# A nanobody against a helix and strand of arsenate reductase

A protein surface that mixes charged and nonpolar groups poses a double problem: a binder must cover the nonpolar parts while leaving each charge either a partner or access to water. This site on arsenate reductase from Alphaproteobacteria was such a surface, with leucine and phenylalanine among the acidic and basic residues of a helix, a strand and nearby loops.

Target sequence: MIKVYGLKNCDTCRKALKWLEMRGVEHAFHDLRADGIARADIEKFAASVGWEKLLNKASTTWRALDDAEKEGVNEKKAIALMAAHPALIKRPVFDLGGSYIVGFRDEQKAALEKSAK

Starting nanobody: QVQLQESGGGLVQTGGSLRLSCKASGRTFDTLDIAWSRQAPGKQREFVASITTILGTTYYSGSVKGRFTVSRDNAKETVYLQMNDLKPEDSAVYYCAARVSSSGPANLEKYDYWGRGTQVTVSS

Computed backbone of the complex, before any changes:
């Protein structure tokens, strides 16, 4: 069963859920804000997709951080920032059964189709 | 664990209306896909309607489409089945069921949690 991590009001997340639903792919949704997210789960995401891909530097949350908070970001600091501010986690994140992908472009759709077979 | 309780059943004349309620407890309601099924004496359980959790997508069996409406109120942790233009063949015990995953139209075998049922009797 595929797990989808994101936000209920995120357009890309809603497009992904509709896409899975229309294809009859069994899935469960986890809201990063309403349900929260453990640091250990963020560590698993980062280990699978890379912290650079996972950290959403295009977000308003990132822009609102102090310069000191943004300085010298590495994997450890990125995970700490995402644990403190789940909105910094790029979404959707899909759990394909212990491996993870992030985003909802053609690459991710192909991986989702392969996982669902 | 999810606990489901149906209510709103009763006796109604052909052409009448009833609204059934399914109240869920024991787990976050927002994670549940809910389905309605029904079973008449001596017959197999059949799918009636369903509503998905996040998108609120609704599905209906052909026999009830256009007459029944499923809806959800997350604040009350309740799913409703509005039944209009009732016919004698709609007489059955109506059950709500829940699952924690989502996929397209309901396969009732995928639902893990079931209510006790509420009787609907439509007189001619």
């Amino acid at each position: 069963m595929i797990k989808v991590y994101g936000l209920k009001n995120c357009d890309t997340c809603r497009k992904a859920l509709k896409w899975l639903e229309m294809r009859g792919v069994e899935h469960a949704f986890h809201d990063l804000r309403a349900d929260g997210i453990a640091r250990a789960d963020i560590e698993k995401f980062a280990a699978s997709v890379g912290w650079e891909k996972l950290l959403n530097k295009a977000s308003t949350t990132w822009r609102a951080l102090d310069d000191a908070e943004k300085e010298g970001v590495n994997e450890k600091k990125a995970i700490a920032l995402m644990a403190a501010h789940p909105a910094l986690i790029k979404r959707p994140v899909f759990d394909l059964g212990g491996s993870y992908i992030v985003g909802f472009r053609d690459e991710q759709k192909a991986a989702l189709e392969k996982s669902a077979k | 664990q999810v606990q489901l309780q149906e209510s709103g059943g009763g006796l109604v004349q052909t052409g009448g209306s009833l609204r059934l309620s399914c109240k869920a407890s024991g787990r976050t309601f927002d994670t549940l896909d809910i389905a309605w099924s029904r079973q008449a004496p001596g017959k197999q359980r059949e799918f009636v309607a369903s509503i998905t959790t996040i998108l609120g997508t609704t599905y209906y069996s052909g026999s009830v489409k256009g007459r029944f409406t499923v809806s959800r109120d997350n604040a009350k942790e309740t799913v409703y089945l509005q039944m209009n233009d009732l016919k004698p063949e709609d007489s059955a015990v109506y059950y709500c069921a829940a699952r924690v995953s989502s996929s397209g139209p309901a396969n009732l075998e995928k639902y893990d949690y079931w209510g006790r049922g509420t009787q609907v009797t439509v007189s001619s």

Every structure and binding outcome described here was computed rather than measured. Residues are numbered sequentially along each chain, not by an antibody convention.

In the starting model, the binder's first recognition loop, CDR1, formed a salt bridge from Asp30 to target Lys8. In CDR2, Ile54 and Leu55 lay around target Leu17, while Thr52 and Thr57 met target Glu21. In CDR3, Ser101 and Ser102 hydrogen-bonded to target Glu26 and His27, respectively. A script chose each round's substitutions and applied them to the running best, initially this starting nanobody.

## CDR2 and CDR3 at the helix and strand

In round 1, Ile54→Tyr in CDR2 was predicted to impair binding. The isoleucine had rested against target Lys8, Leu17 and Phe29, whereas the tyrosine variant could not be placed reliably. In this setting, the larger ring may have been hard to accommodate.

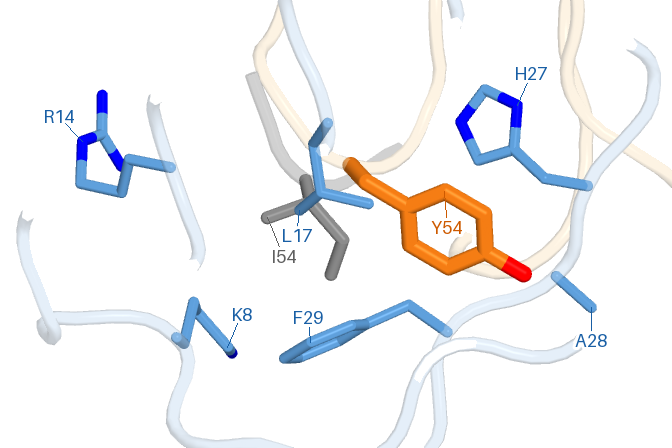
Ile54→Tyr, with the old side chain in gray, the new one in orange, and target Lys8, Arg14, Leu17, His27, Ala28 and Phe29 in blue. These views use one predicted model apiece and draw its polar contacts as dashes; some don't hold up in repeat predictions, and the text doesn't count them.

Round 2 tried Ser102→Ala in CDR3, which scored below the starting design. Serine had paired its backbone with that of target His27 and nestled against that residue. Alanine retains the backbone groups, so the missing hydroxyl may have mattered, although no dependable pose emerged to show how.

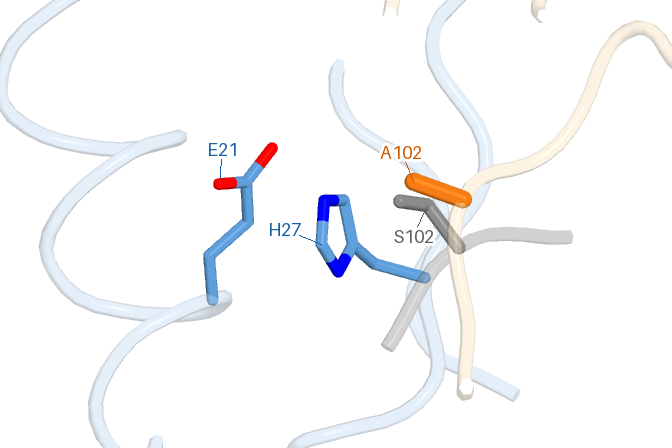
Ser102→Ala beside target Glu21 and His27.

Ile54→Val + Ser103→His, in round 3, gave a poorer predicted binder. Valine shortened the side chain that had met target Lys8, Leu17 and Phe29, while histidine added bulk where CDR3 had only grazed target Gly24, Val25 and Glu26. The variant's placement was uncertain, and either change could have been responsible.

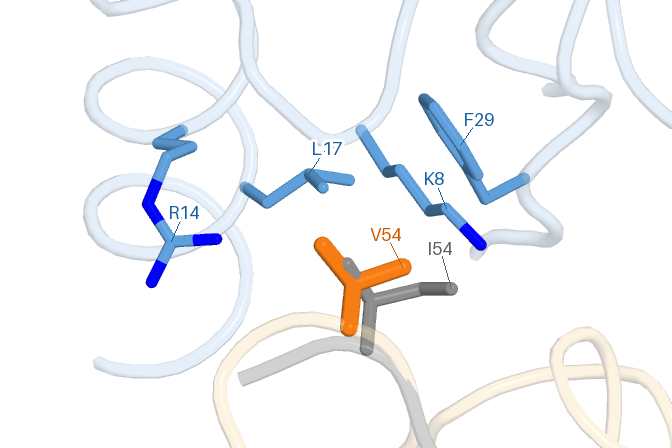
Ile54→Val among target Lys8, Arg14, Leu17 and Phe29.

With Ile54→Leu + Gly104→Gln in round 4, the nanobody was less likely to bind, by the model. Leucine kept the nonpolar character near target Leu17 but moved the branch point. Glutamine replaced a flexible CDR3 glycine that had brushed target Glu21 and Gly24. Either side-chain fit or loop shape may have suffered, but without a trustworthy pose the cause stayed open. The starting design remained the running best.

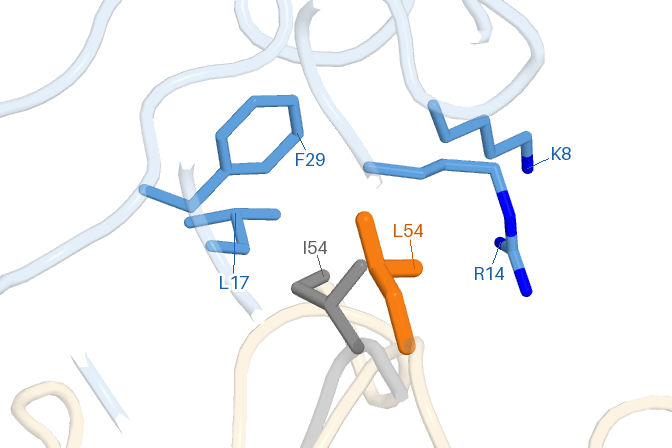
Ile54→Leu with target Lys8, Arg14, Leu17 and Phe29.

## CDR1 and the edge of the CDR3 contact

Round 5 introduced Thr28→Arg + Val100→Phe, and the pair was predicted to improve binding. In CDR1, threonine had lacked a steady partner, whereas the long, positive arginine formed a salt bridge with Asp35 in a target loop. In CDR3, phenylalanine only skimmed target Ala28, as valine had. The bridge was the more evident explanation, though it was not tested alone. Both substitutions were carried forward.

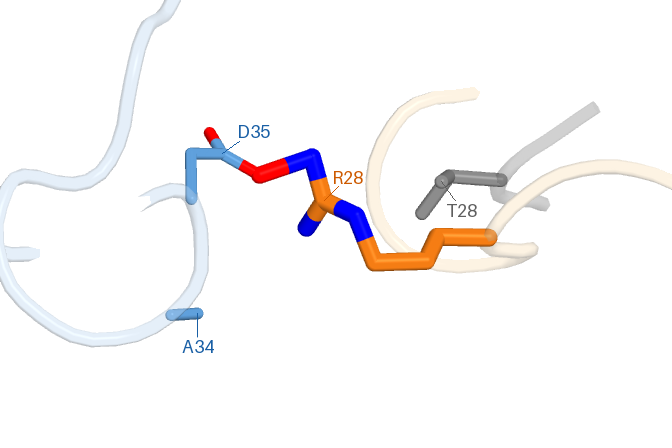
Thr28→Arg near target Ala34 and Asp35.

Arg28→Ser + Phe100→Asp scored far below the running best in round 6. Serine had neither the reach nor the charge to bridge to target Asp35, and aspartate put a negative charge on a loop that ran beside target Glu26. Both could have contributed, and the model found no convincing arrangement.

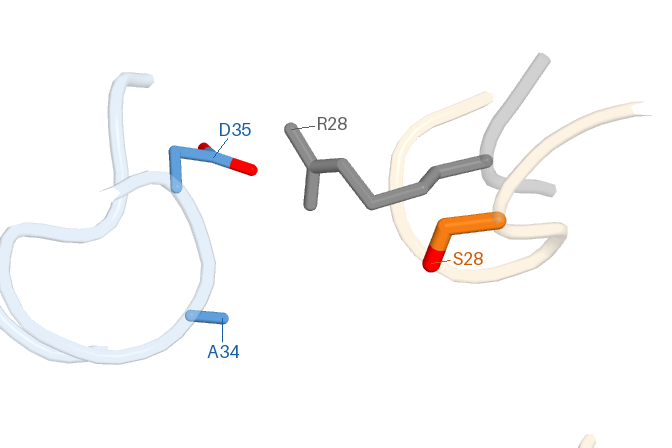
Arg28→Ser near target Ala34 and Asp35.

## The helix face and the neighbouring acidic loop

In round 7, Leu55→Arg + Gly104→Asp made a much poorer predicted binder. The CDR2 leucine had lain against target Arg14, Leu17, Lys18 and Glu21, and the CDR3 glycine had lightly touched Glu21. Each replacement risked bringing like charges together, arginine by the basic residues and aspartate by the glutamate. This remained an inference, since the complex was poorly defined.

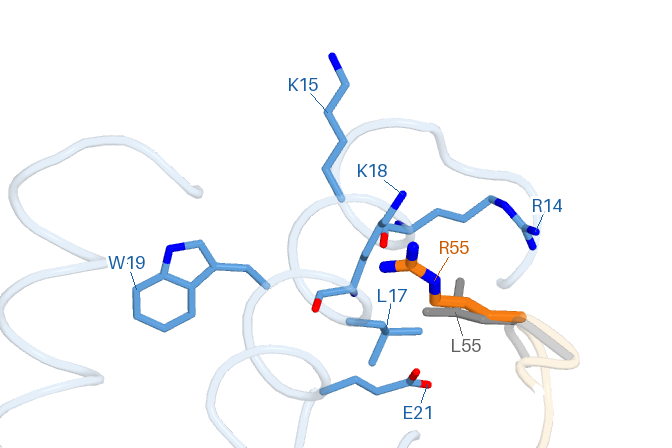
Leu55→Arg, laid onto the earlier design's pose, with target Arg14, Lys15, Leu17, Lys18, Trp19 and Glu21.

Round 8 combined Thr57→Ser + Ser101→Gly and scored above the running best. Binder Ser57 preserved the hydrogen bond to target Glu21. Gly101 gave up the serine's bond to target Glu26 and merely brushed target His27 and Ala28, while binder Ser102 lost a backbone hydrogen bond to His27. However, binder Arg99 now formed a salt bridge with Glu26. Removing a side chain may have let CDR3 offer that acid a charged partner, though neither substitution was isolated. Both were kept.

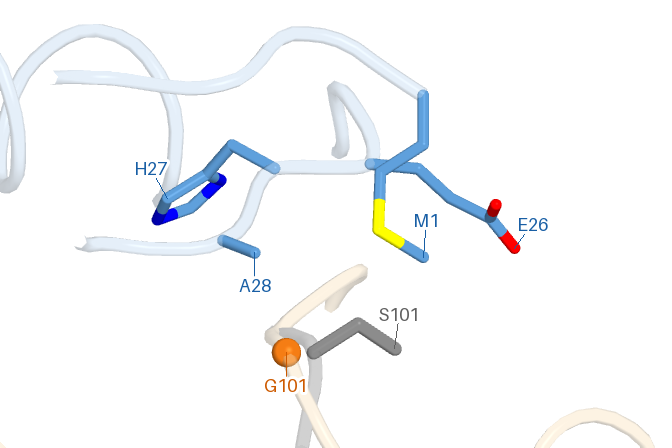
Ser101→Gly with target Met1, Glu26, His27 and Ala28.

Leu55→Asp, alone in round 9, was predicted to impair binding severely. Leucine had covered target Arg14, Leu17 and Lys18, and the aspartate variant had no reliable placement. Although an acid might seem suited to basic neighbours, arginine and lysine also have long hydrocarbon stems. The result suggested that nonpolar contact mattered more here than opposite charge.

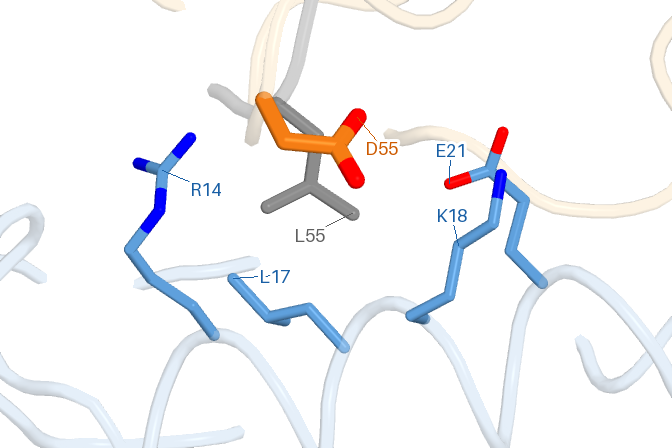
Leu55→Asp, laid onto the earlier design's pose, with target Arg14, Leu17, Lys18 and Glu21.

After Arg28→Thr + Arg99→Lys in round 10, the design was far less likely to bind, by the model. The arginines had bridged to target Asp35 and Glu26, respectively. Threonine removed the charge, while lysine kept it but lacked arginine's broad hydrogen-bonding tip. With no clear pose, the loss could not be apportioned between them.

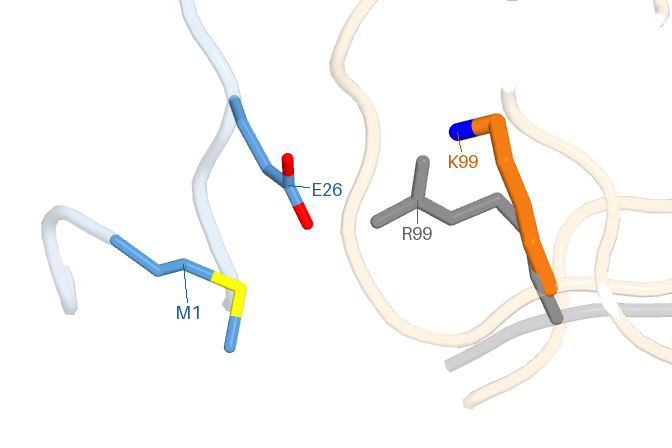
Arg99→Lys beside target Met1 and Glu26.

Round 11, Thr52→Val + Ser103→Gln, yielded a far poorer predicted binder. The CDR2 threonine had leaned on target Glu21, and the CDR3 serine on target Glu26. Valine removed a hydroxyl beside an acid, and glutamine needed more room. Either might explain why the model could no longer settle on a complex.

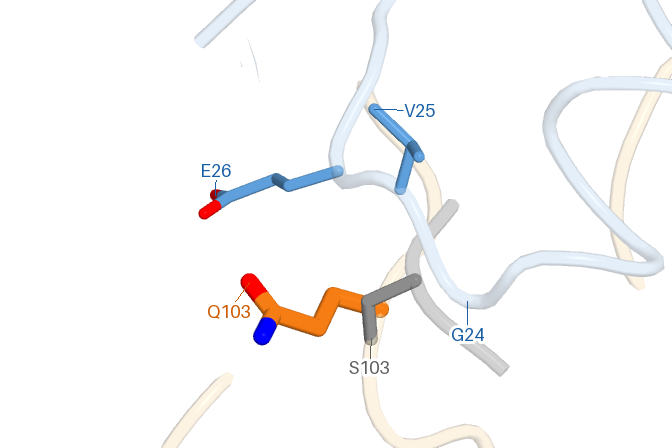
Ser103→Gln alongside target Gly24, Val25 and Glu26.

## The target strand and its surroundings

Round 12 returned to Ile54→Tyr, which was predicted to improve binding and became part of the running best. Where isoleucine had met target Lys8, Leu17 and Phe29, tyrosine lay along target His27, Ala28 and Phe29 and hydrogen-bonded to the Phe29 backbone. Its flat ring and polar hydroxyl plausibly suited a strand offering both packing surface and backbone groups. Binder Arg99 also settled against target Glu26, and binder Ser102 regained its lost bond to His27.

The same substitution had scored below the start in round 1. The intervening changes at binder positions 28, 57, 100 and 101 apparently created a setting that suited tyrosine, though which of them mattered was not resolved.

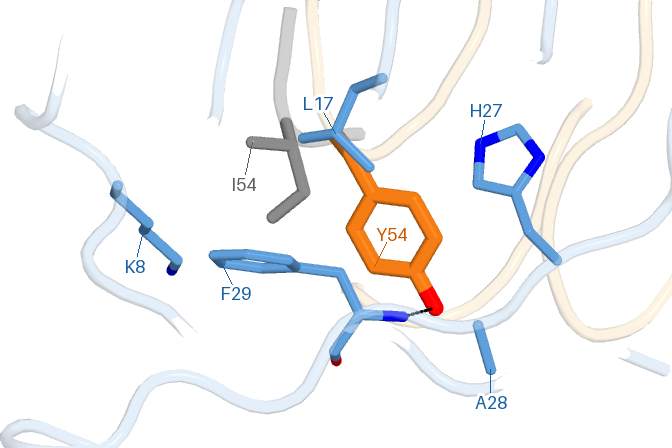
Ile54→Tyr with target Lys8, Leu17, His27, Ala28 and Phe29.

In round 13, Lys110→Pro in CDR3 scored below the running best. Both residues made only glancing contact with target Glu26, so the contacts did not explain the result. Proline may have constrained the loop unfavorably.

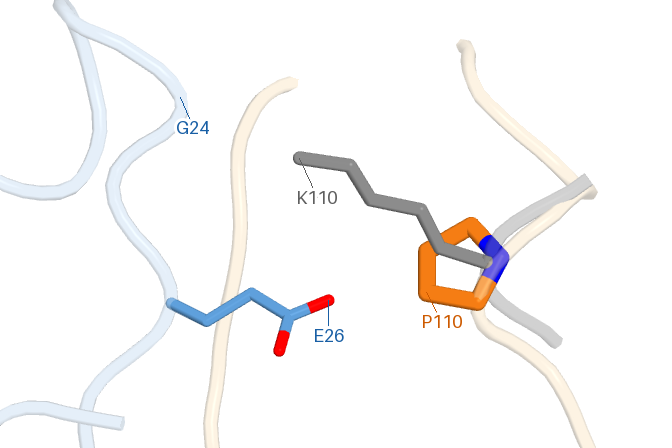
Lys110→Pro with target Gly24 and Glu26.

Phe100→Ala + Ser102→Asp, in round 14, was predicted to impair binding greatly. Aspartate kept the serine's backbone bonds and packing with target His27, but brought its negative charge close to target Glu21. Alanine, like phenylalanine, scarcely reached target Met1. Repulsion was a plausible cause, although losing the ring might also have altered CDR3.

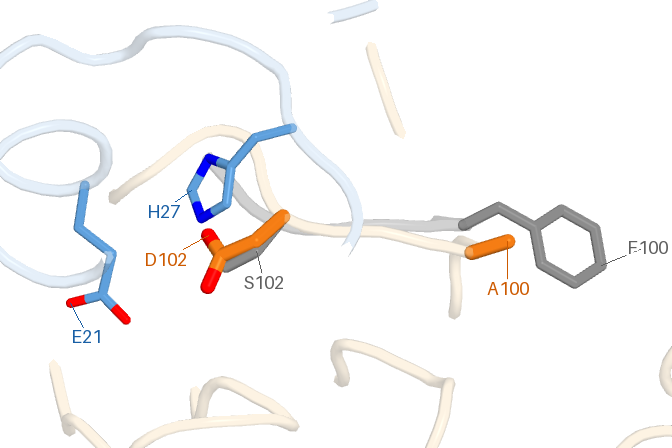
Ser102→Asp + Phe100→Ala, with target Glu21 and His27.

## The helix contact and CDR3 together

Round 15 tested Leu55→Pro + Arg99→Tyr, leaving the nanobody much less likely to bind, by the model. Proline replaced the leucine that covered target Arg14, Leu17 and Lys18, and it could also have bent CDR2. Neutral tyrosine could not reproduce the salt bridge to target Glu26. No credible pose was available to distinguish these effects.

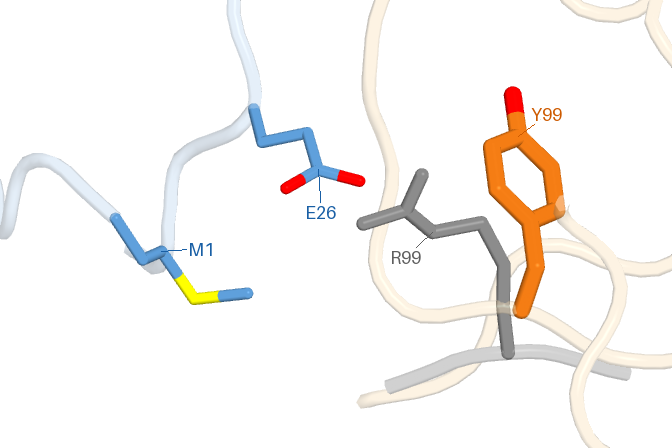
Arg99→Tyr, laid onto the earlier design's pose, with target Met1 and Glu26.

In round 16, Leu55→Pro + Ser102→Leu scored far below the running best. The leucine against the target helix was again removed, and a bulky nonpolar residue replaced the small serine beside target His27. Crowding at the strand was possible, but the placement was uncertain and proline alone might have accounted for the loss.

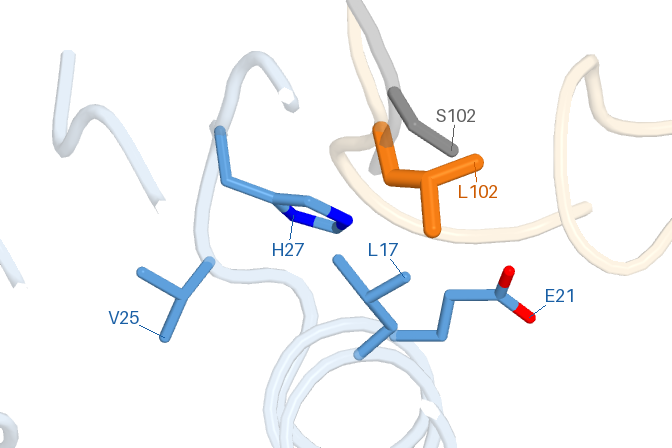
Ser102→Leu, laid onto the earlier design's pose, with target Leu17, Glu21, Val25 and His27.

## The interface as a whole

The overall best was the design from round 12, carrying Thr28→Arg + Ile54→Tyr + Thr57→Ser + Val100→Phe + Ser101→Gly. It was a far better predicted binder than the start, and its interface was modelled with moderate confidence.

Final nanobody: QVQLQESGGGLVQTGGSLRLSCKASGRRFDTLDIAWSRQAPGKQREFVASITTYLGSTYYSGSVKGRFTVSRDNAKETVYLQMNDLKPEDSAVYYCAARFGSSGPANLEKYDYWGRGTQVTVSS

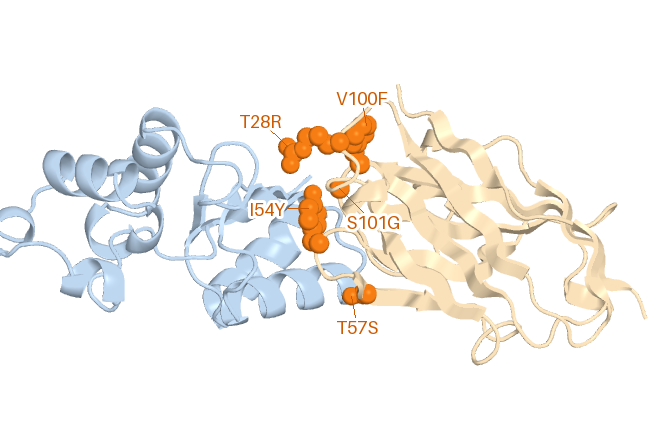
The whole final complex, with the target in pale blue, the binder in pale orange and the side chains that differ from the start as orange spheres.

At the target helix, the predictions favored a nonpolar binder Leu55 against target Arg14, Leu17 and Lys18. They also favored hydroxyl-bearing residues around target Glu21, which hydrogen-bonded with binder Thr52, Ser57 and Tyr59, while Ser57 also bonded to target Lys18. Along the strand, they favored a small, polar binder Ser102 paired with target His27 and, only once the other substitutions were present, an aromatic Tyr54 reaching the backbone of target Phe29.

For the target's loop acids, the favored partners were arginines, with binder Arg28 at Asp35 and binder Arg99 at Glu26, accompanied in CDR3 by Phe100 and the small Gly101 and Ser103. The predictions argued against aspartate at binder position 55, alanine at 102 and proline at 110. Less directly, through paired substitutions, they also disfavored arginine or proline at 55, acidic or bulky residues at 102, larger side chains at 103 and 104, and loss of the bridging arginines.